# Editing a minibinder against an Effusibacillus cytotoxin

The starting design is a 91-residue minibinder that lays its sheet against a cytotoxin from Effusibacillus and pairs one strand with the target's first strand.

Target sequence, possibly one domain of the protein: MIVVRSDRFVKVFKKLGSKEEQKRIICALELMGRDFRHPSLRVKRIQGTEALWEASASMDLRIVFEMTEDAIYLYRCGQHDILNRL

Starting binder: MKIKALKIFVAVRKGDGYSVMDIDVDKDGKIIKVESLIDEYDEELEKEAIEIVKKVLKQKFKSKKELFKALFDNFKKNNIRAFVGDAEEEN

A model of the two together, with the target as the first chain:
């Protein structure tokens, strides 16, 4: 399975509100690559979408991605309440 | 593998240090640009990661999947926790 990151993911990652949030995202990405089904990631499909999923990097911090049979496409990241305002 | 230019997304951790970067690679496997994606990164770790990428890119691979596996394996051999992937490509 190949991972792809979007330009949007990078732009949002750079604009995270703290270095601690950036560190949490990095740690979650490493864990996703090592063990995608790890319980702490709480991977789930985003309700109301066909193909978007989220993983948890912390209580408040999420990674949004699309998943196909062959690839994970990193779309964005950020605090959970910001993602709810999509 | 014959080729387009490639951009690799690399996030690495070692101890308390980390680095996140995009690495642009030309069709011949040479690194042409490195962009750090965080302001406070471990400079020594980033240099180490770049050297590992250079060494791996001296080889030819059948696919991006095999390239990324080789990158991951080489980071692991050097006690570096890593996430590697492709940067978004049009089409």

All structures and binding outcomes here are computed predictions, and none comes from an assay.

Binder D86 and E88 make the pairing through backbone hydrogen bonds to the target stretch from V3 to R5. Binder F83 sits among target V3, L29, G33 and L74, while binder Y18, V20 and I38 cover target F13, K23 and I26. Salt bridges join binder D22 to target R5 and binder E35 to target K14.

Each round edits the best binder so far, called the parent.

## Round 1

Problem: What follows from F to L at position 83 and D to L at position 86, both in strand 4?

Solution: The design ranks better and becomes the parent. L83 keeps target V3, L29 and G33 and trades L74 for M32, while L86 preserves the strand pairing. Leucine may fit the hydrophobic patch better, or suit target V4 better than aspartate does; the two effects cannot be separated.

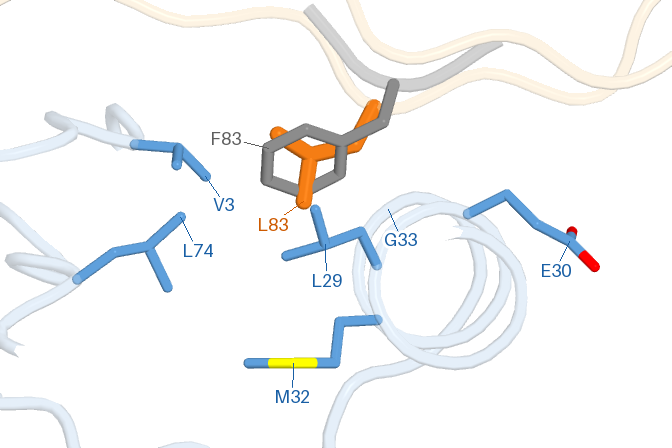
F to L at position 83 near target V3, L29 and M32, with the old side chain gray, the new orange and the target blue. Dashes in these pictures mark polar contacts in a single prediction; the text goes by what most predictions agree on, which may be fewer bonds.

## Round 2

Problem: What about K to L at position 65, in helix 2, with L to I at position 86?

Solution: The pair is predicted to be tolerated, without gain, so the parent stays. L65 settles against target M1 and I2, which lysine only grazes. Binder I86 keeps the backbone bonds but shifts from target V4 to I2.

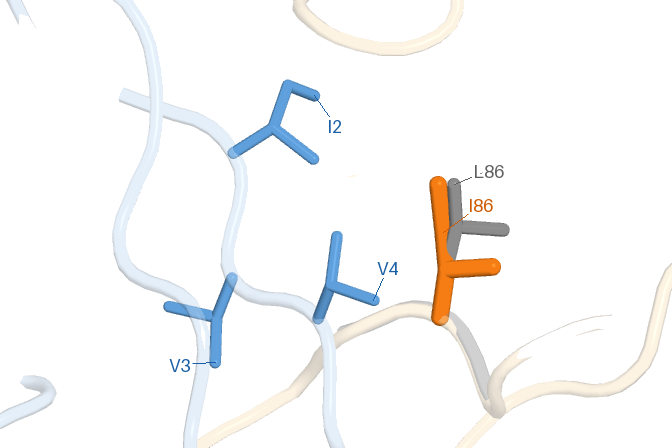
L to I at position 86, beside target I2, V3 and V4.

## Round 3

Problem: How does the binder fare with V to M at position 20, in strand 2, and K to E at position 65?

Solution: It ranks level with the parent, which stays. Methionine reaches target F13 as well as I26, and glutamate rests on target I2, without net benefit.

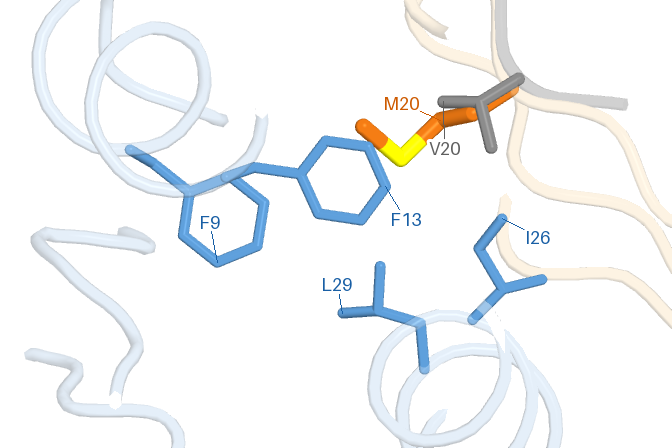
V to M at position 20, near target F13 and I26.

## Round 4

Problem: What comes of I to Y at loop position 38 and A to G at position 87, in strand 4?

Solution: This design outperforms the parent in silico and replaces it. Tyrosine keeps target F13 and adds Q22 and I26, while neighbouring binder D39 gains a salt bridge to target K19. Glycine largely withdraws from target R5. The ring's broader coverage plausibly helps, though neither edit is tested alone.

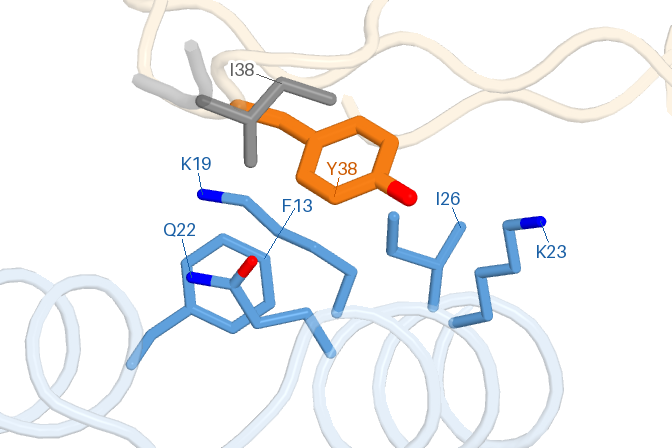
I to Y at position 38, among target F13, Q22 and I26.

## Round 5

Problem: Where do A to L at position 11, in strand 1, and E to Y at loop position 88 lead?

Solution: To a poorer predicted binder, which is dropped. L11 reaches beyond target L29 to I26 and E30, but Y88 loses the hydrogen bonds to target R5, D7 and Y73. Binder R13 also loses its salt bridge to target E30. Either larger side chain might disturb the fit.

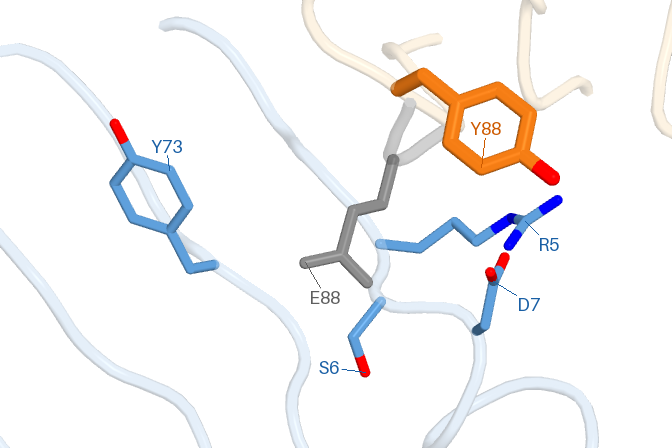
E to Y at position 88, near target R5, D7 and Y73.

## Round 6

Problem: What happens with two loop edits, D to R at position 39 and E to G at position 88?

Solution: The ranking hardly moves, and the parent stays. Position 39 gives up its salt bridge to target K19, and position 88 its hydrogen bonds, suggesting that these polar contacts are dispensable.

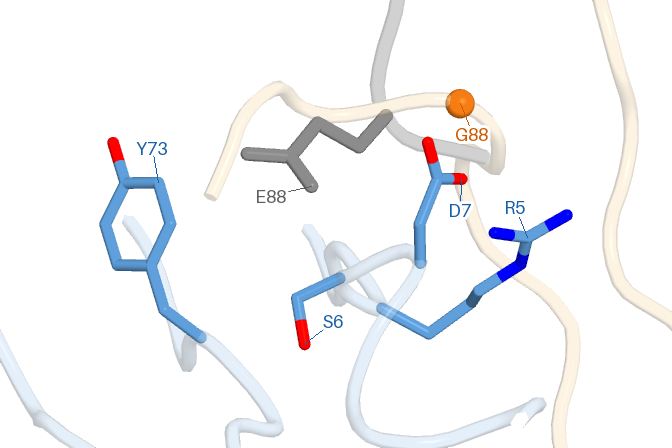
E to G at position 88, near target R5, S6 and D7.

## Round 7

Problem: Do V to I at position 20 and E to D at loop position 90 matter?

Solution: They are predicted to be neutral together, leaving the parent in place. Isoleucine touches target F13 and I26, as valine does in this parent, and aspartate still holds a negative charge near target D7.

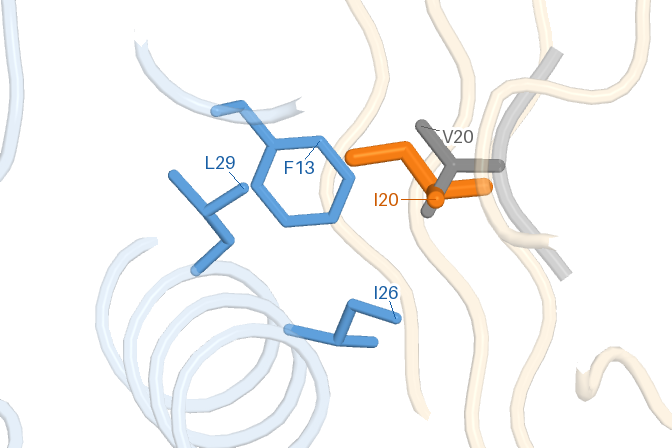
V to I at position 20, beside target F13, I26 and L29.

## Round 8

Problem: What is the effect of Y to S at position 38 with R to V at position 81, in strand 4?

Solution: The design ranks far worse and is discarded. Serine only brushes target Q22, giving up tyrosine's contacts with target F13 and I26. Valine still meets target E30 and removes a like charge near R34, so the lost ring seems the likelier cause.

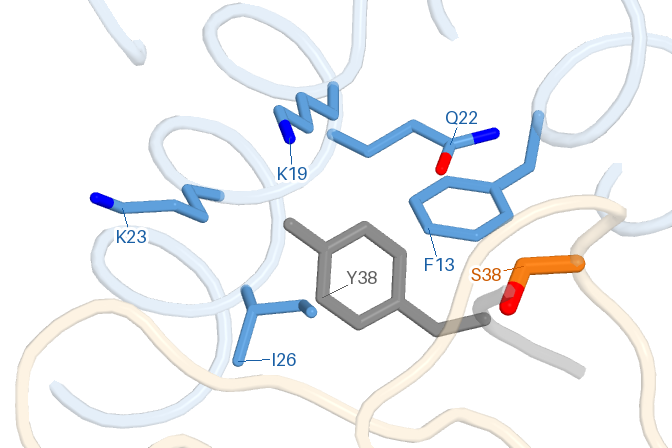
Y to S at position 38, near target F13, Q22 and I26.

## Round 9

Problem: How do V to I at position 12, in strand 1, and V to M at position 20 fare together?

Solution: They are predicted to be advantageous, and both are carried forward. Position 12 still only skims target I26, and position 20 still meets target F13 and I26, though binder Y38 gains target K23. Methionine brings no gain in round 3, so I12 or the changed surroundings may matter; the contacts leave this unresolved.

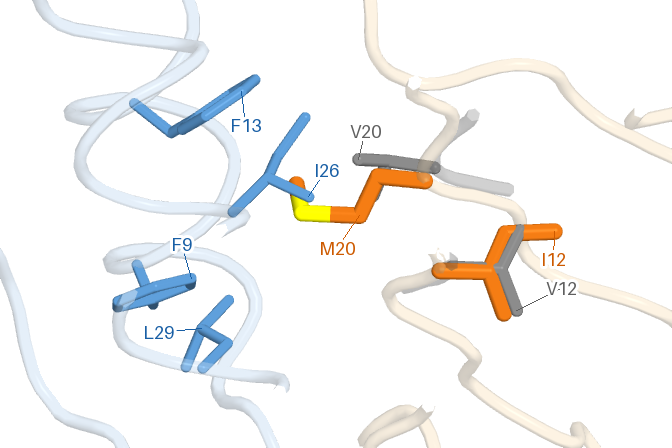
V to M at position 20 and V to I at position 12, near target F13 and I26.

## Round 10

Problem: What about R to F at position 13, in strand 1, and F to L at position 68, in helix 2?

Solution: The design ranks about the same, and the parent stays. Phenylalanine keeps target C27 and E30 but cannot form arginine's salt bridge. Binder R81 now pairs with target E30, perhaps compensating. Leucine retains the contact with target I2.

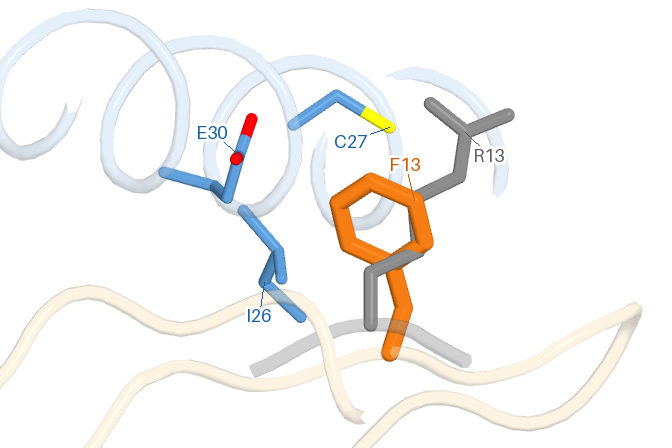
R to F at position 13, beside target C27 and E30.

## Round 11

Problem: What results from Y to S at position 38 with L to I at position 83?

Solution: The variant underperforms in silico and is set aside. Serine keeps target F13 but loses Q22, K23 and I26, while isoleucine loses target M32. Thinner packing at either site could be responsible.

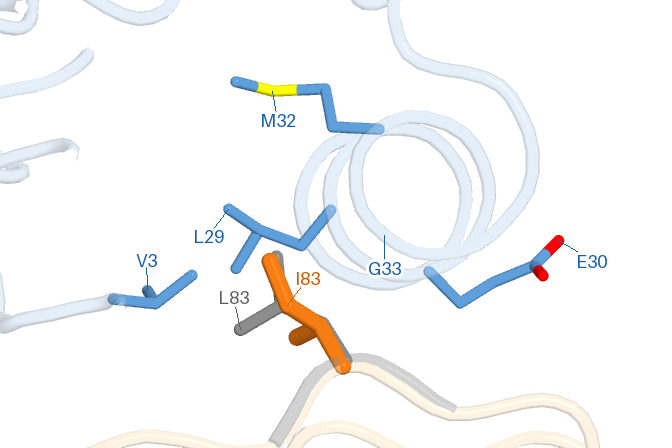
L to I at position 83, among target V3, L29 and M32.

## Round 12

Problem: How does the binder take Y to G at position 18, in strand 2, and A to W at position 82, in strand 4?

Solution: The pair is predicted to be severely damaging and is not kept. Glycine abandons target K23, I26 and C27, while tryptophan scarcely reaches target E30. Uncovering the target helix probably costs much, although the added bulk may contribute.

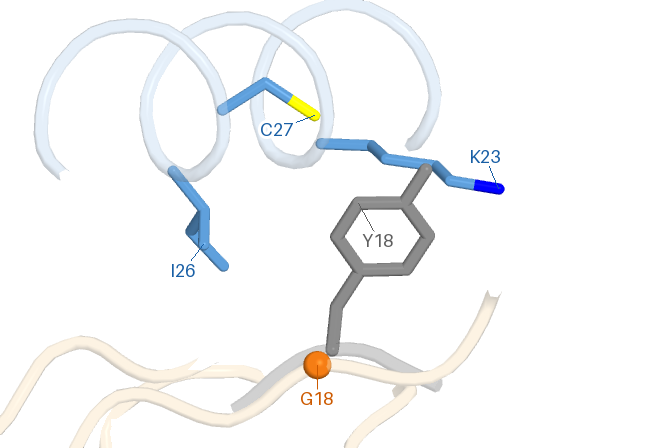
Y to G at position 18, near target K23, I26 and C27.

## Round 13

Problem: What do F to I at position 9, in strand 1, and Y to F at position 18 do?

Solution: The design ranks worse, so the parent stays. Position 9 still meets target R5, and position 18 target K23, I26 and C27, though binder R13 slips off target C27. These contacts explain little; the missing ring at 9 or hydroxyl at 18 may matter.

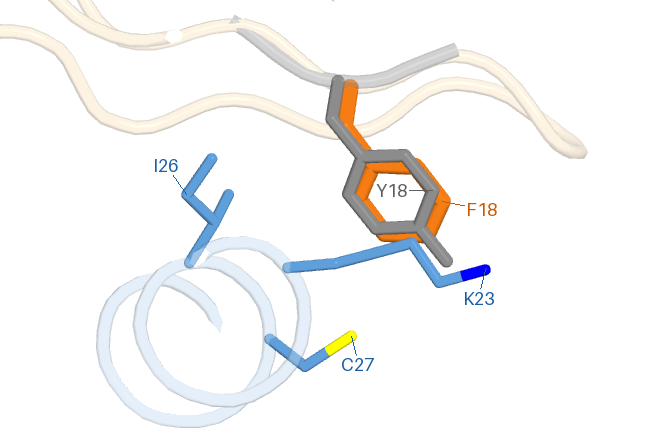
Y to F at position 18, beside target K23, I26 and C27.

## Round 14

Problem: What follows from F to D at position 9 and D to E at position 22, in strand 2?

Solution: The result is a much poorer predicted binder, and it is dropped. Binder D9 gains a salt bridge to target R5, but position 22 loses its own. A relocated charge pair apparently cannot replace an aromatic ring and an aspartate engaging that arginine together.

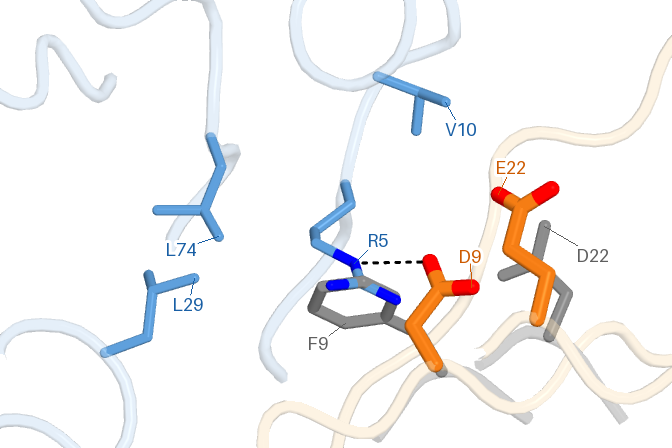
F to D at position 9 and D to E at position 22, near target R5 and V10.

## Round 15

Problem: Where do L to V at loop position 37 and L to Y at position 83 leave the design?

Solution: It ranks far worse, and the parent stays. Valine adds target F13 and K14 to V10, and tyrosine keeps leucine's partners. Elsewhere, binder R13 loses its salt bridge and binder F72 leaves target G33, hinting that the ring pushes neighbouring surfaces apart.

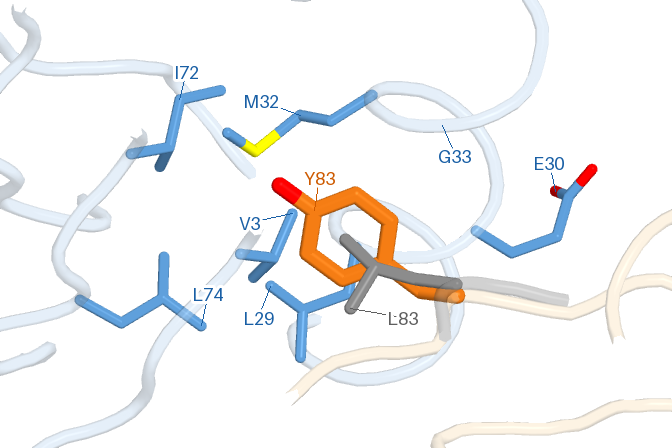
L to Y at position 83, among target V3, L29 and G33.

## Round 16

Problem: What happens with L to F at position 83 and E to Y at position 88?

Solution: The design underperforms heavily in silico and is discarded. Phenylalanine trades target G33 for L74, and tyrosine loses glutamate's hydrogen bonds. Since round 6 tolerates losing those bonds, aromatic bulk at one or both sites is the likelier problem.

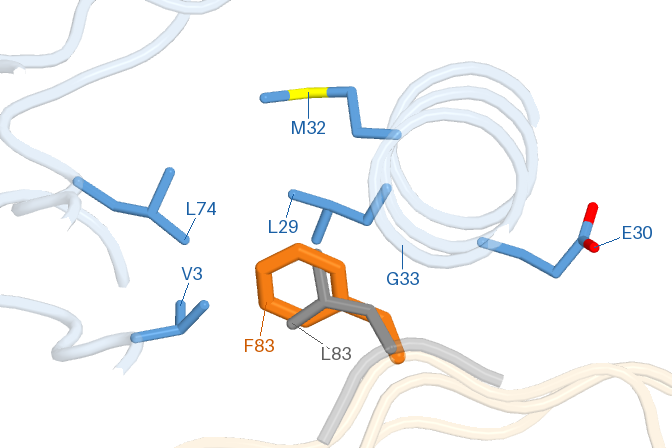
L to F at position 83, near target L29, G33 and L74.

## Round 17

Problem: How do Y to W at position 18 and R to N at position 81 compare with the parent?

Solution: They are predicted to be damaging together and are not kept. Tryptophan retains target K23, I26 and C27, and asparagine target E30 and R34. Binder R13, however, leaves target C27 and approaches the like charge of target R34, possibly displaced by the larger ring.

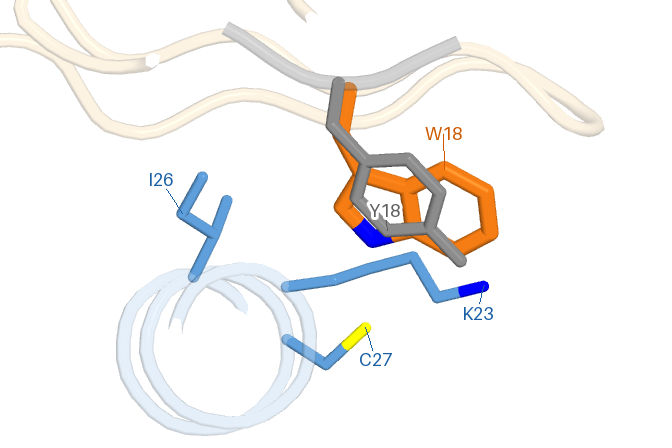
Y to W at position 18, beside target K23, I26 and C27.

## Round 18

Problem: What comes of A to H at position 11 and S to I at position 19, in strand 2?

Solution: The variant ranks far worse and is dropped. Histidine keeps target L29 and adds a hydrogen bond to R5, while position 19 remains marginal. Binder F68 and F72 lose target I2 and G33 respectively, so histidine may act as a wedge.

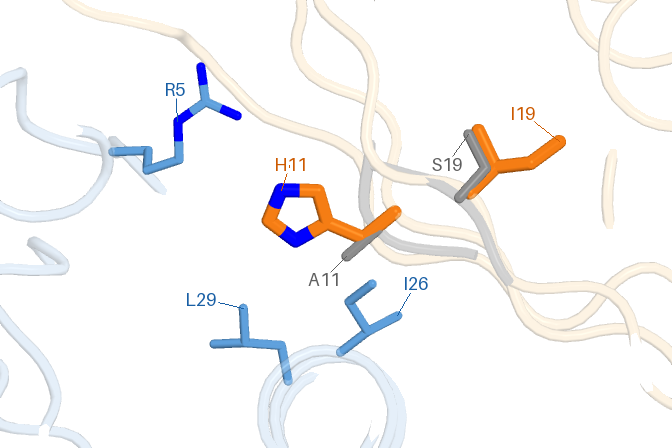
A to H at position 11 and S to I at position 19, near target R5, I26 and L29.

## Round 19

Problem: What is the effect of Y to R at position 18 with L to Y at position 83?

Solution: This is a far poorer predicted binder, so the parent stays. Both positions keep their partners, but arginine brings positive charge beside target K23, and binder L86 loses target V4. Repulsion and crowding may both contribute.

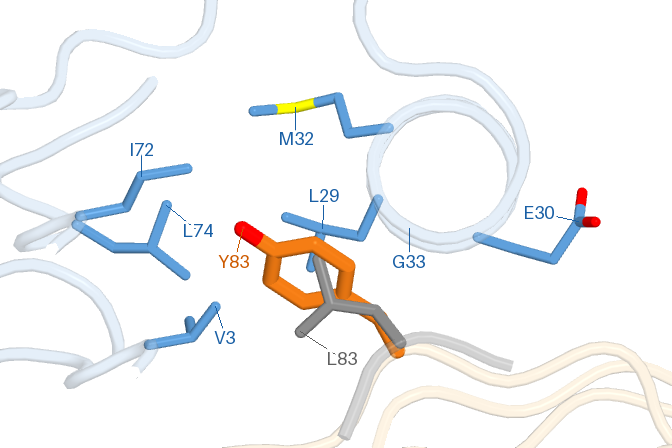
L to Y at position 83, beside target V3, L29 and M32.

## What this target wants

The best design comes from round 9 and ranks far better than the start, with a confidently predicted interface. It carries I12, M20, Y38, L83, L86 and G87.

Final binder: MKIKALKIFVAIRKGDGYSMMDIDVDKDGKIIKVESLYDEYDEELEKEAIEIVKKVLKQKFKSKKELFKALFDNFKKNNIRALVGLGEEEN

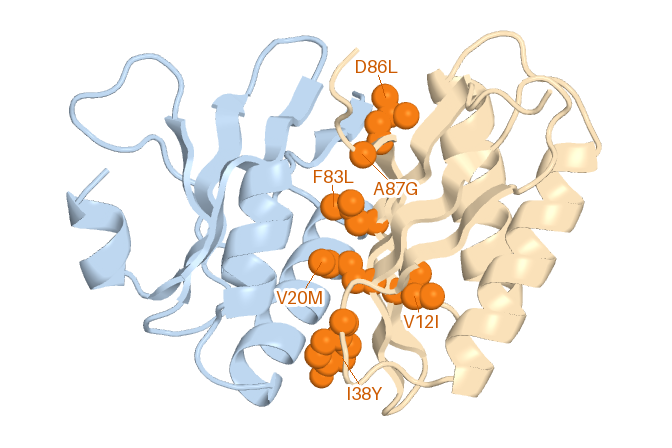
The final complex, with the target pale blue, the binder pale orange and side chains that differ from the start as orange spheres.

Because the edits come in pairs, preferences at single positions are inferences. The predictions favor a binder strand paired with target V3 and R5, with leucine or isoleucine at binder position 86. They favor leucine at 83 against target V3, L29, M32 and G33, and tyrosines at binder positions 18 and 38 over the helix around target K23 and I26. Binder position 20 accepts several hydrophobic side chains against target F13 and I26. Around target R5 and L29, the favored arrangement keeps binder F9, D22 and a small A11.

The predictions disfavor rings at binder position 83, bulk at 11, serine at 38, tyrosine at 88 and every replacement tried at 18. Binder positions 13, 39, 65, 68 and 90 appear more forgiving. Overall, they favor side chains sized to fit the target's hydrophobic surface over an added salt bridge or hydrogen bond.